Designing a minibinder for Paenibacillus CheW

Target, the CheW protein from Paenibacillus: MSAQQQYIEVGIADERYAIPIQDVQEIIRMQPCLPIPNARRSILGVINLRGSIVPVVTPGSRFRAEDSELSRMVIVQLDSDVVAFVVDRVHRVTTYNQIHHYEEAKRTDEFITGIGLNEADNEWVNMLNVVTLLQEDAYAAQ

Starting binder: QKFFWDNITDKQFELLLRLAFGNDEEEFIKWMEENPEVPEYNGEDDENDEGAQMLRAAKKKYNQ

Computed backbone of the complex, before any changes:
């Protein structure tokens, strides 16, 4: 009954995150990024994806585990803009029966717009929406 | 011949400037000069990745 919206569920450290599949352009293997030391908003650096410079972020993980063979870059898009999310692992494509959206998600300084419950293992999952990042002060106004 | 960073779009420039450099344009430009290029990603093996395969399969069902 509620299996309309599918998400890709990923892990960063000991937390889980879900991204609507229509927002994900592709999933690629880890590659070295050009670092931006002391960057803000969890920005690690940039990569060059087929000629496009793509910011690399790790939402919510100041304590991210080191990269491994399971680590991936999830390329998230809105219109013509893309951002790469570094994740420690990709779990599955799934749906969530319980999602609680934050009213304050429209305030634009977080990727996280709500939480969902993975009923199979009773884990809370952070709901990602890159629109707020790309709709920062200049974009969020309209 | 030229500065690799001339390939960046205005949107990408503004996004990086705000999100990563806190609107400190001088610091951003200095960083770009210290890093004159970014090697292009080669994704040849990505077709065999299980996560990528799951994503493609799920999107086919949604997009027809």
């Amino acid at each position: 009954m509620s299996a309309q919206q599918q998400y890709i569920e990923v892990g960063i450290a000991d937390e889980r995150y879900a991204i609507p599949i229509q927002d994900v352009q592709e999933i690629i293997r880890m590659q070295p990024c050009l670092p931006i030391p002391n960057a803000r908003r969890s920005i690690l650096g940039v990569i060059n994806l087929r000629g496009s410079i793509v910011p690399v972020v790790t939402p919510g993980s100041r304590f991210r585990a080191e990269d491994s063979e399971l680590s991936r870059m999830v390329i998230v898009q809105l219109d013509s803009d893309v951002v790469a999310f570094v994740v420690d692992r990709v779990h599955r494509v799934t749906t969530y029966n319980q999602i609680h959206h934050y009213e304050e998600a429209k305030r634009t300084d977080e990727f996280i717009t709500g939480i969902g419950l993975n009923e199979a293992d009773n884990e809370w999952v952070n709901m990602l929406n890159v629109v707020t990042l790309l709709q920062e002060d200049a974009y969020a106004a309209q | 011949q030229k500065f690799f960073w001339d390939n960046i779009t205005d949107k990408q420039f503004e996004l990086l400037l705000r999100l990563a450099f806190g609107n400190d344009e001088e610091e951003f430009i200095k960083w770009m000069e210290e890093n004159p290029e970014v090697p292009e990603y080669n994704g040849e093996d990505d077709e065999n990745d299980e996560g990528a395969q799951m994503l493609r399969a799920a999107k086919k069902k949604y997009n027809q």

All structures and binding changes described here are predictions from a computational model, not experimental observations.

1. Is the Y41I mutant predicted to be a stronger binder than the starting design? Result: No, it is predicted to bind about as well. In the binder's long loop, Y41 lies against target I28, Q31 and L49 and hydrogen-bonds to the backbone of target R29. Isoleucine gives up that bond and trades target I28 for I47, but keeps the backbone-to-backbone hydrogen bond with target N48. That main-chain link may matter more than the ring. The starting design remains the running best.

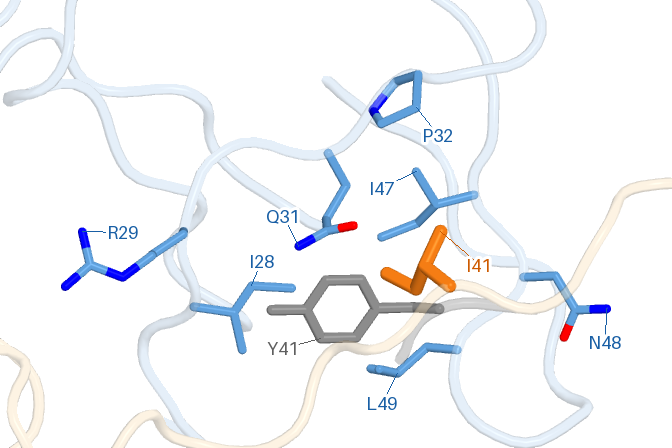
Y41I beside target I28, R29, Q31 and I47 to L49, with the old side chain gray, the new one orange and target residues blue. Only one of the repeated predictions is pictured each time, with dashes for its possible hydrogen bonds; the text goes by what most predictions agree on, which may be fewer bonds.

2. Compared with the running best, does the R18K mutant have improved predicted binding? Result: No, computed binding is on a par. R18, in the binder's first helix, only grazes target L133, E136 and D137. Lysine keeps the positive charge, and its backbone hydrogen-bonds to target R41. Neither side chain seems to contribute much here, and the edit is dropped.

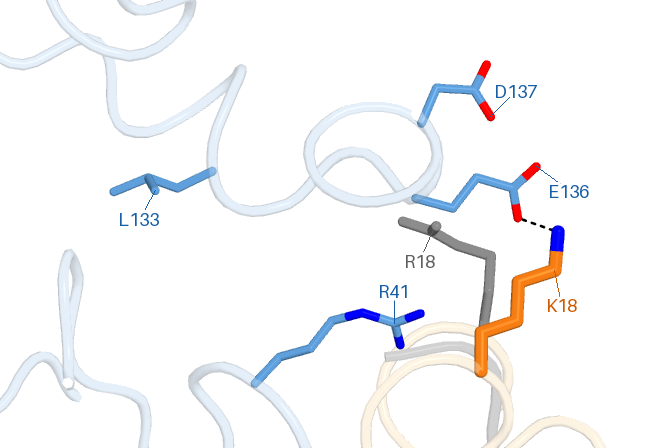
R18K with target R41, L133, E136 and D137.

3. Does K59R leave predicted binding intact? Result: Yes, it is essentially untouched in the model. From the binder's third helix, K59 hydrogen-bonds to the backbone of target V24. Arginine, with more donor groups, also reaches the backbones of target I21 and Q25. The extra bonds may do little more than replace bonds to water. Lysine stays.

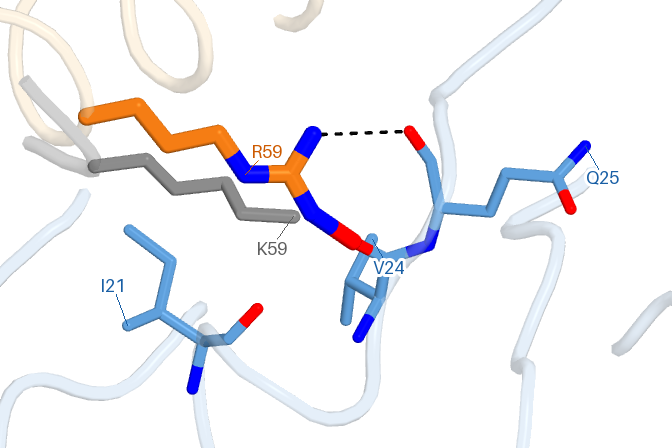
K59R with target I21, V24 and Q25.

4. Is the Y62F mutant expected to keep, gain or lose binding? Result: It is likely to keep it. Y62, near the end of the third helix, rests on target Q6 and I21. Without the hydroxyl, the ring still meets I21 but leaves Q6, which suggests that this polar neighbor contributes little. The running best is unchanged.

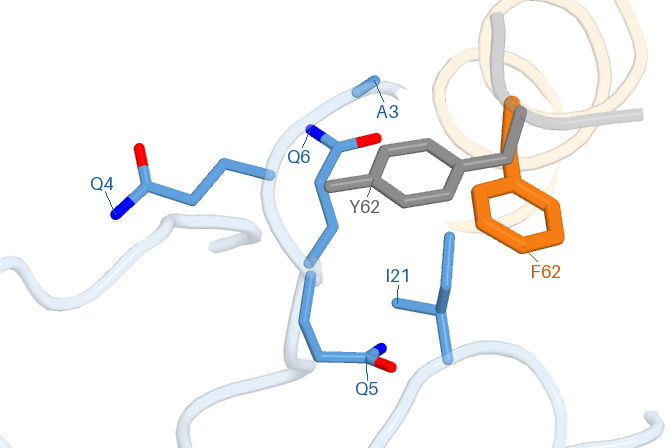
Y62F with target A3 to Q6 and I21.

5. Is the D49E mutant predicted to bind more tightly than the running best? Result: No, modelled binding is essentially unchanged. Binder loop residue D49 forms a salt bridge with target R72. The longer glutamate preserves it and also touches target R29. Either acid appears to suit this basic patch, and aspartate is retained.

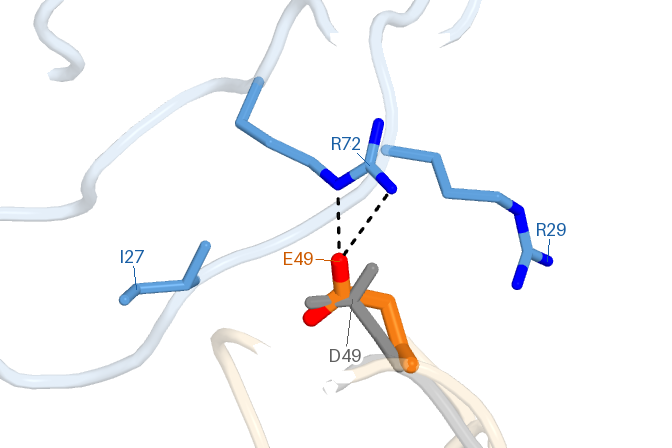
D49E with target I27, R29 and R72.

6. Is the K11Q+G43P+Q64L mutant a stronger binder in the model? Result: Yes, it is predicted to be stronger. In the long loop, G43 has no lasting contact, whereas proline nestles against target I28, L49 and R50, with a backbone hydrogen bond to R50. Binder Y41 also gains a main-chain bond to that arginine. At the binder's C-terminus, leucine reaches target I21 and Q22, where glutamine had no steady partner. Position 11, in the first helix, merely shifts from brushing target D81 to brushing S80. Proline may stiffen the loop and leucine may bury more surface, but their effects cannot be separated. All three edits enter the running best.

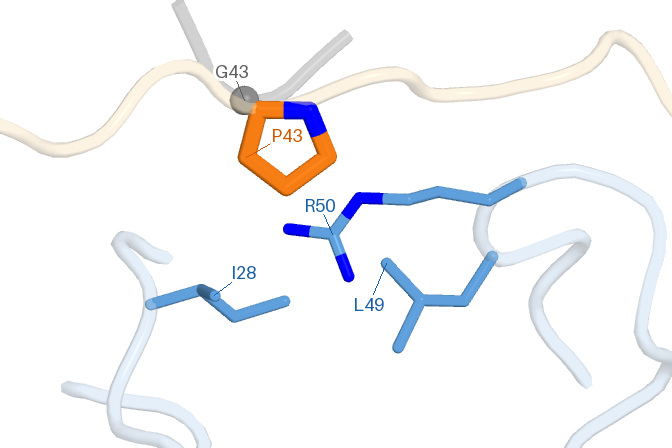
G43P with target I28, L49 and R50.

7. Compared with the running best, does L15K+L16K+L55F improve predicted binding? Result: No, computed binding declines sharply. In the first helix, L15 covers target P55 and D81, while L16 covers target V46 and P55. K15 loses steady contact, and K16 forms a salt bridge with target D81 instead. In the third helix, F55 keeps the leucine's partners, target I21, V24, E26 and I27, and adds I8 and Q25. Replacing hydrophobic cover with charges is a plausible cause, though no edit is isolated. The mutant is discarded.

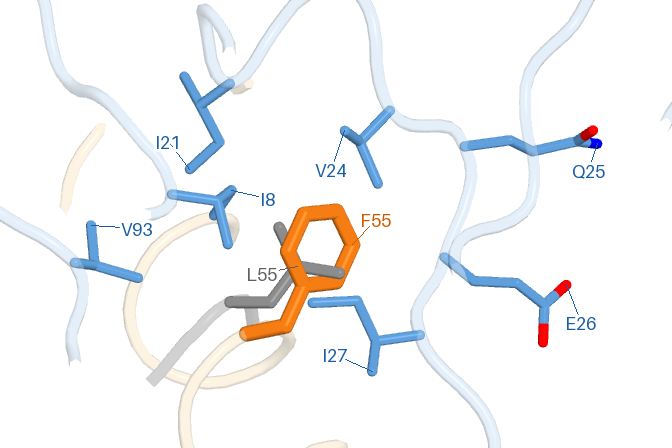
L55F with target I8, I21, V24 to I27 and V93.

8. Does Q12E leave predicted binding intact? Result: Yes, and the model says it improves it. Q12, in the first helix, hydrogen-bonds to target S52. Glutamate instead lies along target S52 and I53, and binder V38 gains contact with target V46 and I47, although binder L64 leaves target I21. A snugger fit on these strands may be responsible. No new salt bridge explains why an acid should help. Q12E joins the running best.

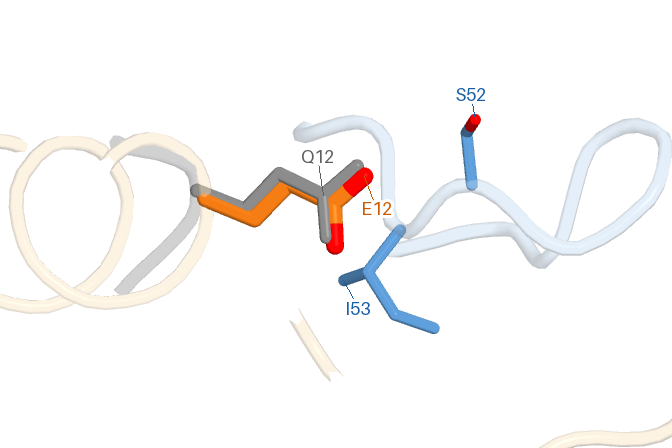
Q12E with target S52 and I53.

9. Is the A20N+V38M+D46F mutant expected to keep, gain or lose binding? Result: It is likely to lose a great deal. A20, in the first helix, sits against target I36; asparagine also touches target I43, putting a polar amide among hydrophobic side chains. In the long loop, M38 keeps valine's contacts with target V46, I47 and N48 but exchanges I53 for L34. Further along, F46 forfeits the aspartate's salt bridge with target R29, and binder P43 loses its hydrogen bond to target R50. This mutant alone cannot show which edit is costly, and none is kept.

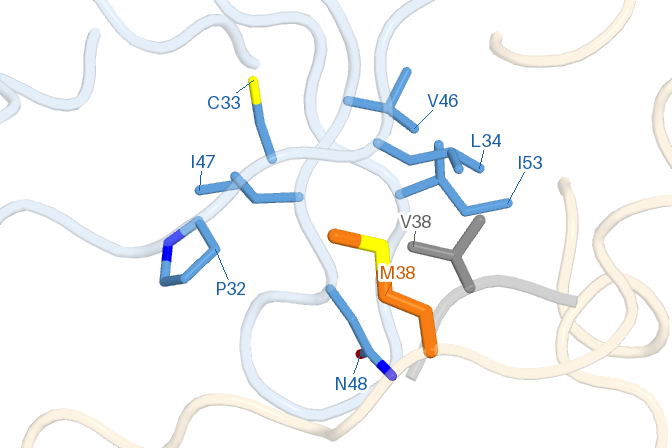
V38M with target P32 to L34, V46 to N48 and I53.

10. Made on the current running best, is Y41I predicted to bind more tightly? Result: No, computed binding is essentially unchanged. Isoleucine leaves target I28, stays with Q31 and picks up I47 and L49. The backbone-to-backbone bonds with target N48 and R50 both survive, again suggesting that this loop position works largely through its main chain. Tyrosine stays.

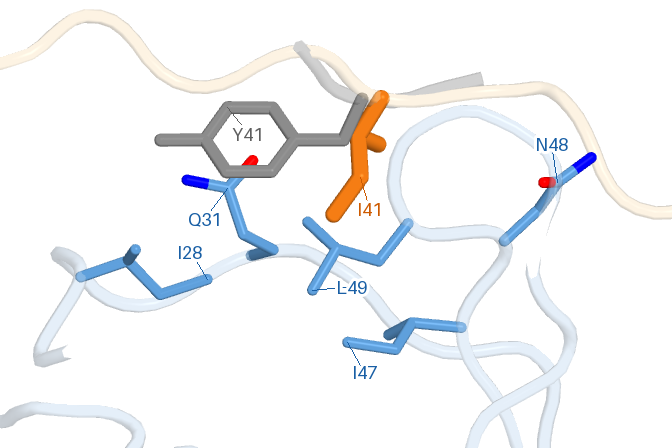
Y41I with target I28, Q31 and I47 to L49.

11. Is the F4M+A20N+Y41I mutant predicted to be a stronger binder? Result: No, it is predicted to be much weaker. Near the binder's N-terminus, methionine preserves the contact of F4 with target I53 and adds N48. I41 behaves as before, and N20 again lies against target I36 and I43. Since Y41I alone is neutral and A20N also appears in mutant 9, suspicion falls on the asparagine. The running best stands.

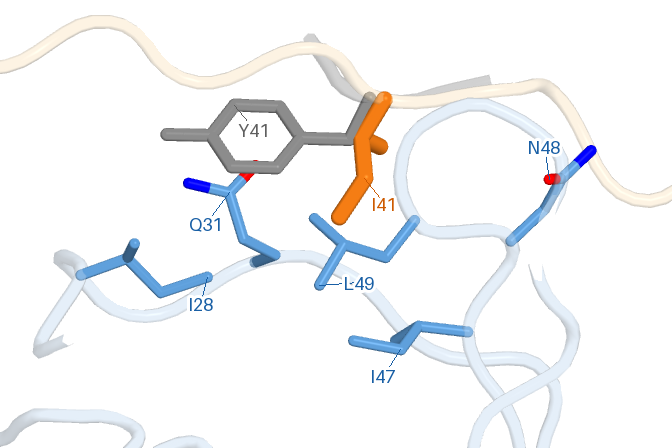
Y41I, one of this mutant's edits, with target I28, Q31 and I47 to L49.

12. Compared with the running best, does the F4M+Y41I+D46F mutant have improved predicted binding? Result: No, modelled binding is on a par. M4 drifts off target I53, while binder F3 steps in against target N48, G51 and I53. I41 keeps its main-chain bonds. F46 replaces the salt bridge to target R29 with contacts to target I28, R29 and Q31. These exchanges may offset each other. All the companions of A20N in mutant 11 are tolerated here, strengthening the case against it. No edit is carried forward.

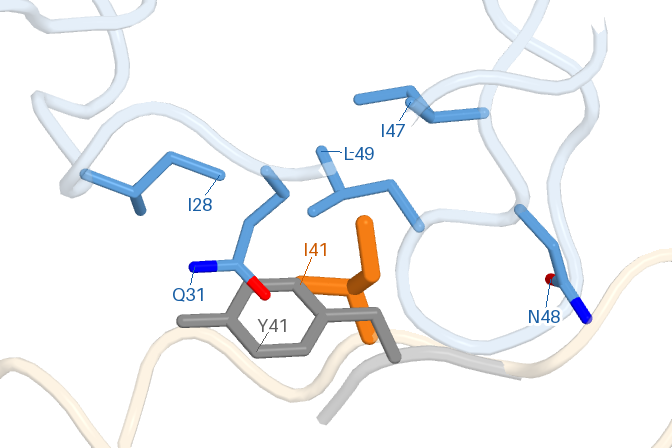
Y41I in this mutant, with target I28, Q31 and I47 to L49.

13. Does L19Q+A20V+F21M leave predicted binding intact? Result: No, it severely impairs binding in the model. In the running best, these first-helix residues cover hydrophobic surface: L19 meets target I43, P55 and L134, and A20 and F21 meet target I36. Q19 keeps I43 and reaches I36 and the backbone of target R40, but abandons P55 and L134. V20 only skims target I36 to A39, and M21 moves to target N38 and R40. Binder V38 also loses target V46, I47 and I53. Added polarity at 19 and bulk at 20 could both unseat the helix. The mutant is set aside.

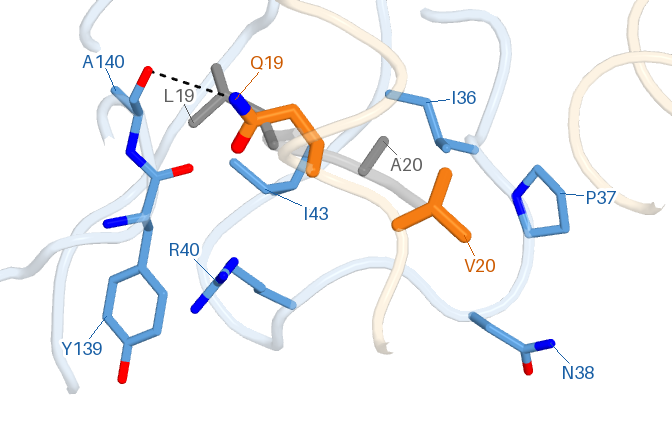
L19Q and A20V with target I36 to N38, R40, I43, Y139 and A140, the old binder overlaid on the new pose.

14. Is A20N alone expected to keep, gain or lose binding? Result: It is likely to lose heavily. Asparagine leaves alanine's place against target I36, touching target N38 and hydrogen-bonding to the backbone of target P37. Along the same helix, binder E12, L15 and L16 lose target S52, D81 and V46, respectively. This edit could by itself account for mutants 9 and 11. Together with the valine mutant, it suggests that the site has room only for a small side chain. Alanine stays.

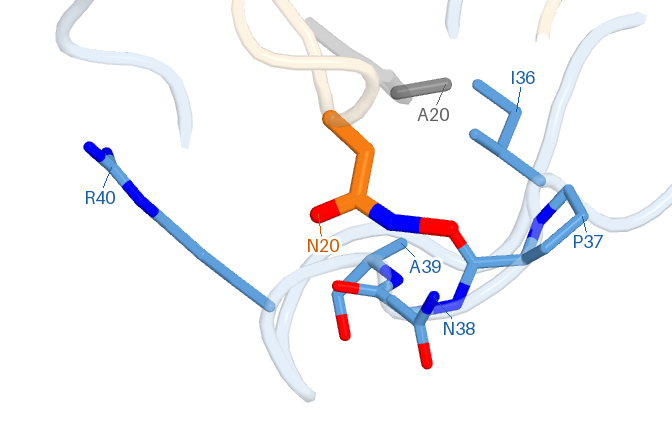
A20N with target I36 to R40, the old binder overlaid on the new pose.

15. Is the L15W mutant predicted to bind more tightly than the running best? Result: No, predicted binding is weaker. Tryptophan retains the leucine's contacts with target P55 and D81, adds target L134 and hydrogen-bonds to the backbone of target V82. Elsewhere, however, binder V38 loses target V46 and I47, and binder N42 loses target R50. The large ring may gain locally while shifting the rest of the binder. Leucine is retained.

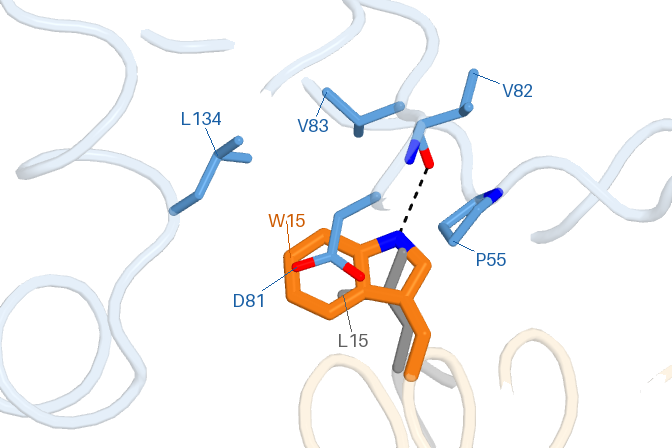
L15W with target P55, D81 to V83 and L134.

16. Is the E12D+L15I+V38W mutant a stronger binder in the model? Result: No, it is predicted to be weaker. D12 leaves target S52 and I53 for P55 and comes close to the like charge of target D81. I15 keeps only target P55. W38 preserves the backbone hydrogen bond to target N48 but turns from target V46, I47 and I53 toward P32, C33 and L34. Charge repulsion and poorer hydrophobic fit may both contribute, and the running best is unchanged.

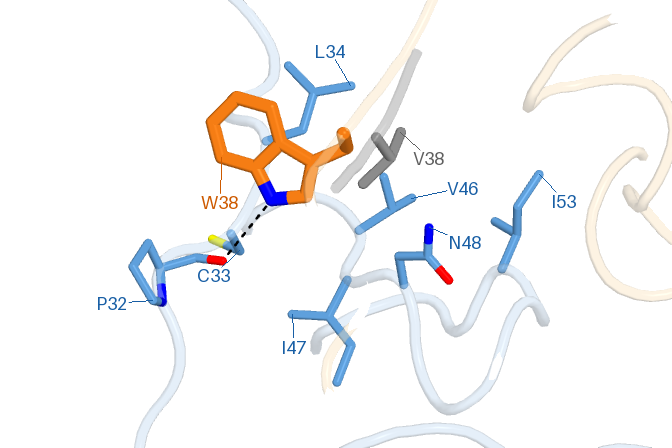
V38W with target P32 to L34, V46 to N48 and I53.

The best design overall is mutant 8, which carries K11Q+Q12E+G43P+Q64L. It is predicted to bind far better than the starting design, with a confidently modelled interface.

Final binder: QKFFWDNITDQEFELLLRLAFGNDEEEFIKWMEENPEVPEYNPEDDENDEGAQMLRAAKKKYNL

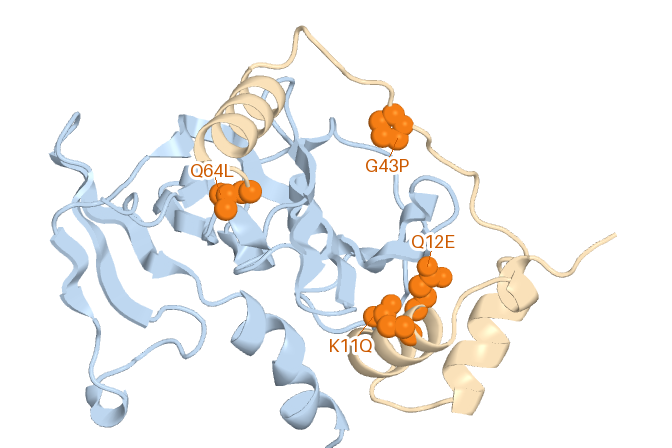
The final complex, with the target pale blue, the binder pale orange and side chains that differ from the start as orange spheres.

For this target, the predictions favor a first helix fitted closely to the hydrophobic surface around target I36, I43, V46, P55 and L134. That means alanine at binder position 20, leucine at 15 and, judging from combined edits, leucines at 16 and 19. Glutamate is preferred to glutamine at 12, beside target S52 and I53.

In the long loop, the predictions support keeping a compact valine at 38 and main-chain hydrogen bonds to target N48 and R50. Proline at 43 belongs to a favorable combination with Q11 and L64, although L64 has no steady contact in the final model. Position 41 accepts tyrosine or isoleucine, and 49 accepts either acid opposite target R72. Binder L55 anchors the third helix near target I21 and I27, while conservative edits at 18, 59 and 62 make little predicted difference.

The clearest things to avoid are asparagine at 20 and tryptophan at 15. Combined edits also argue against charged or polar replacements for the first helix's leucines, aspartate at 12 and bulk at 38. An extra local contact is of little value if the rest of the binder loses its fit.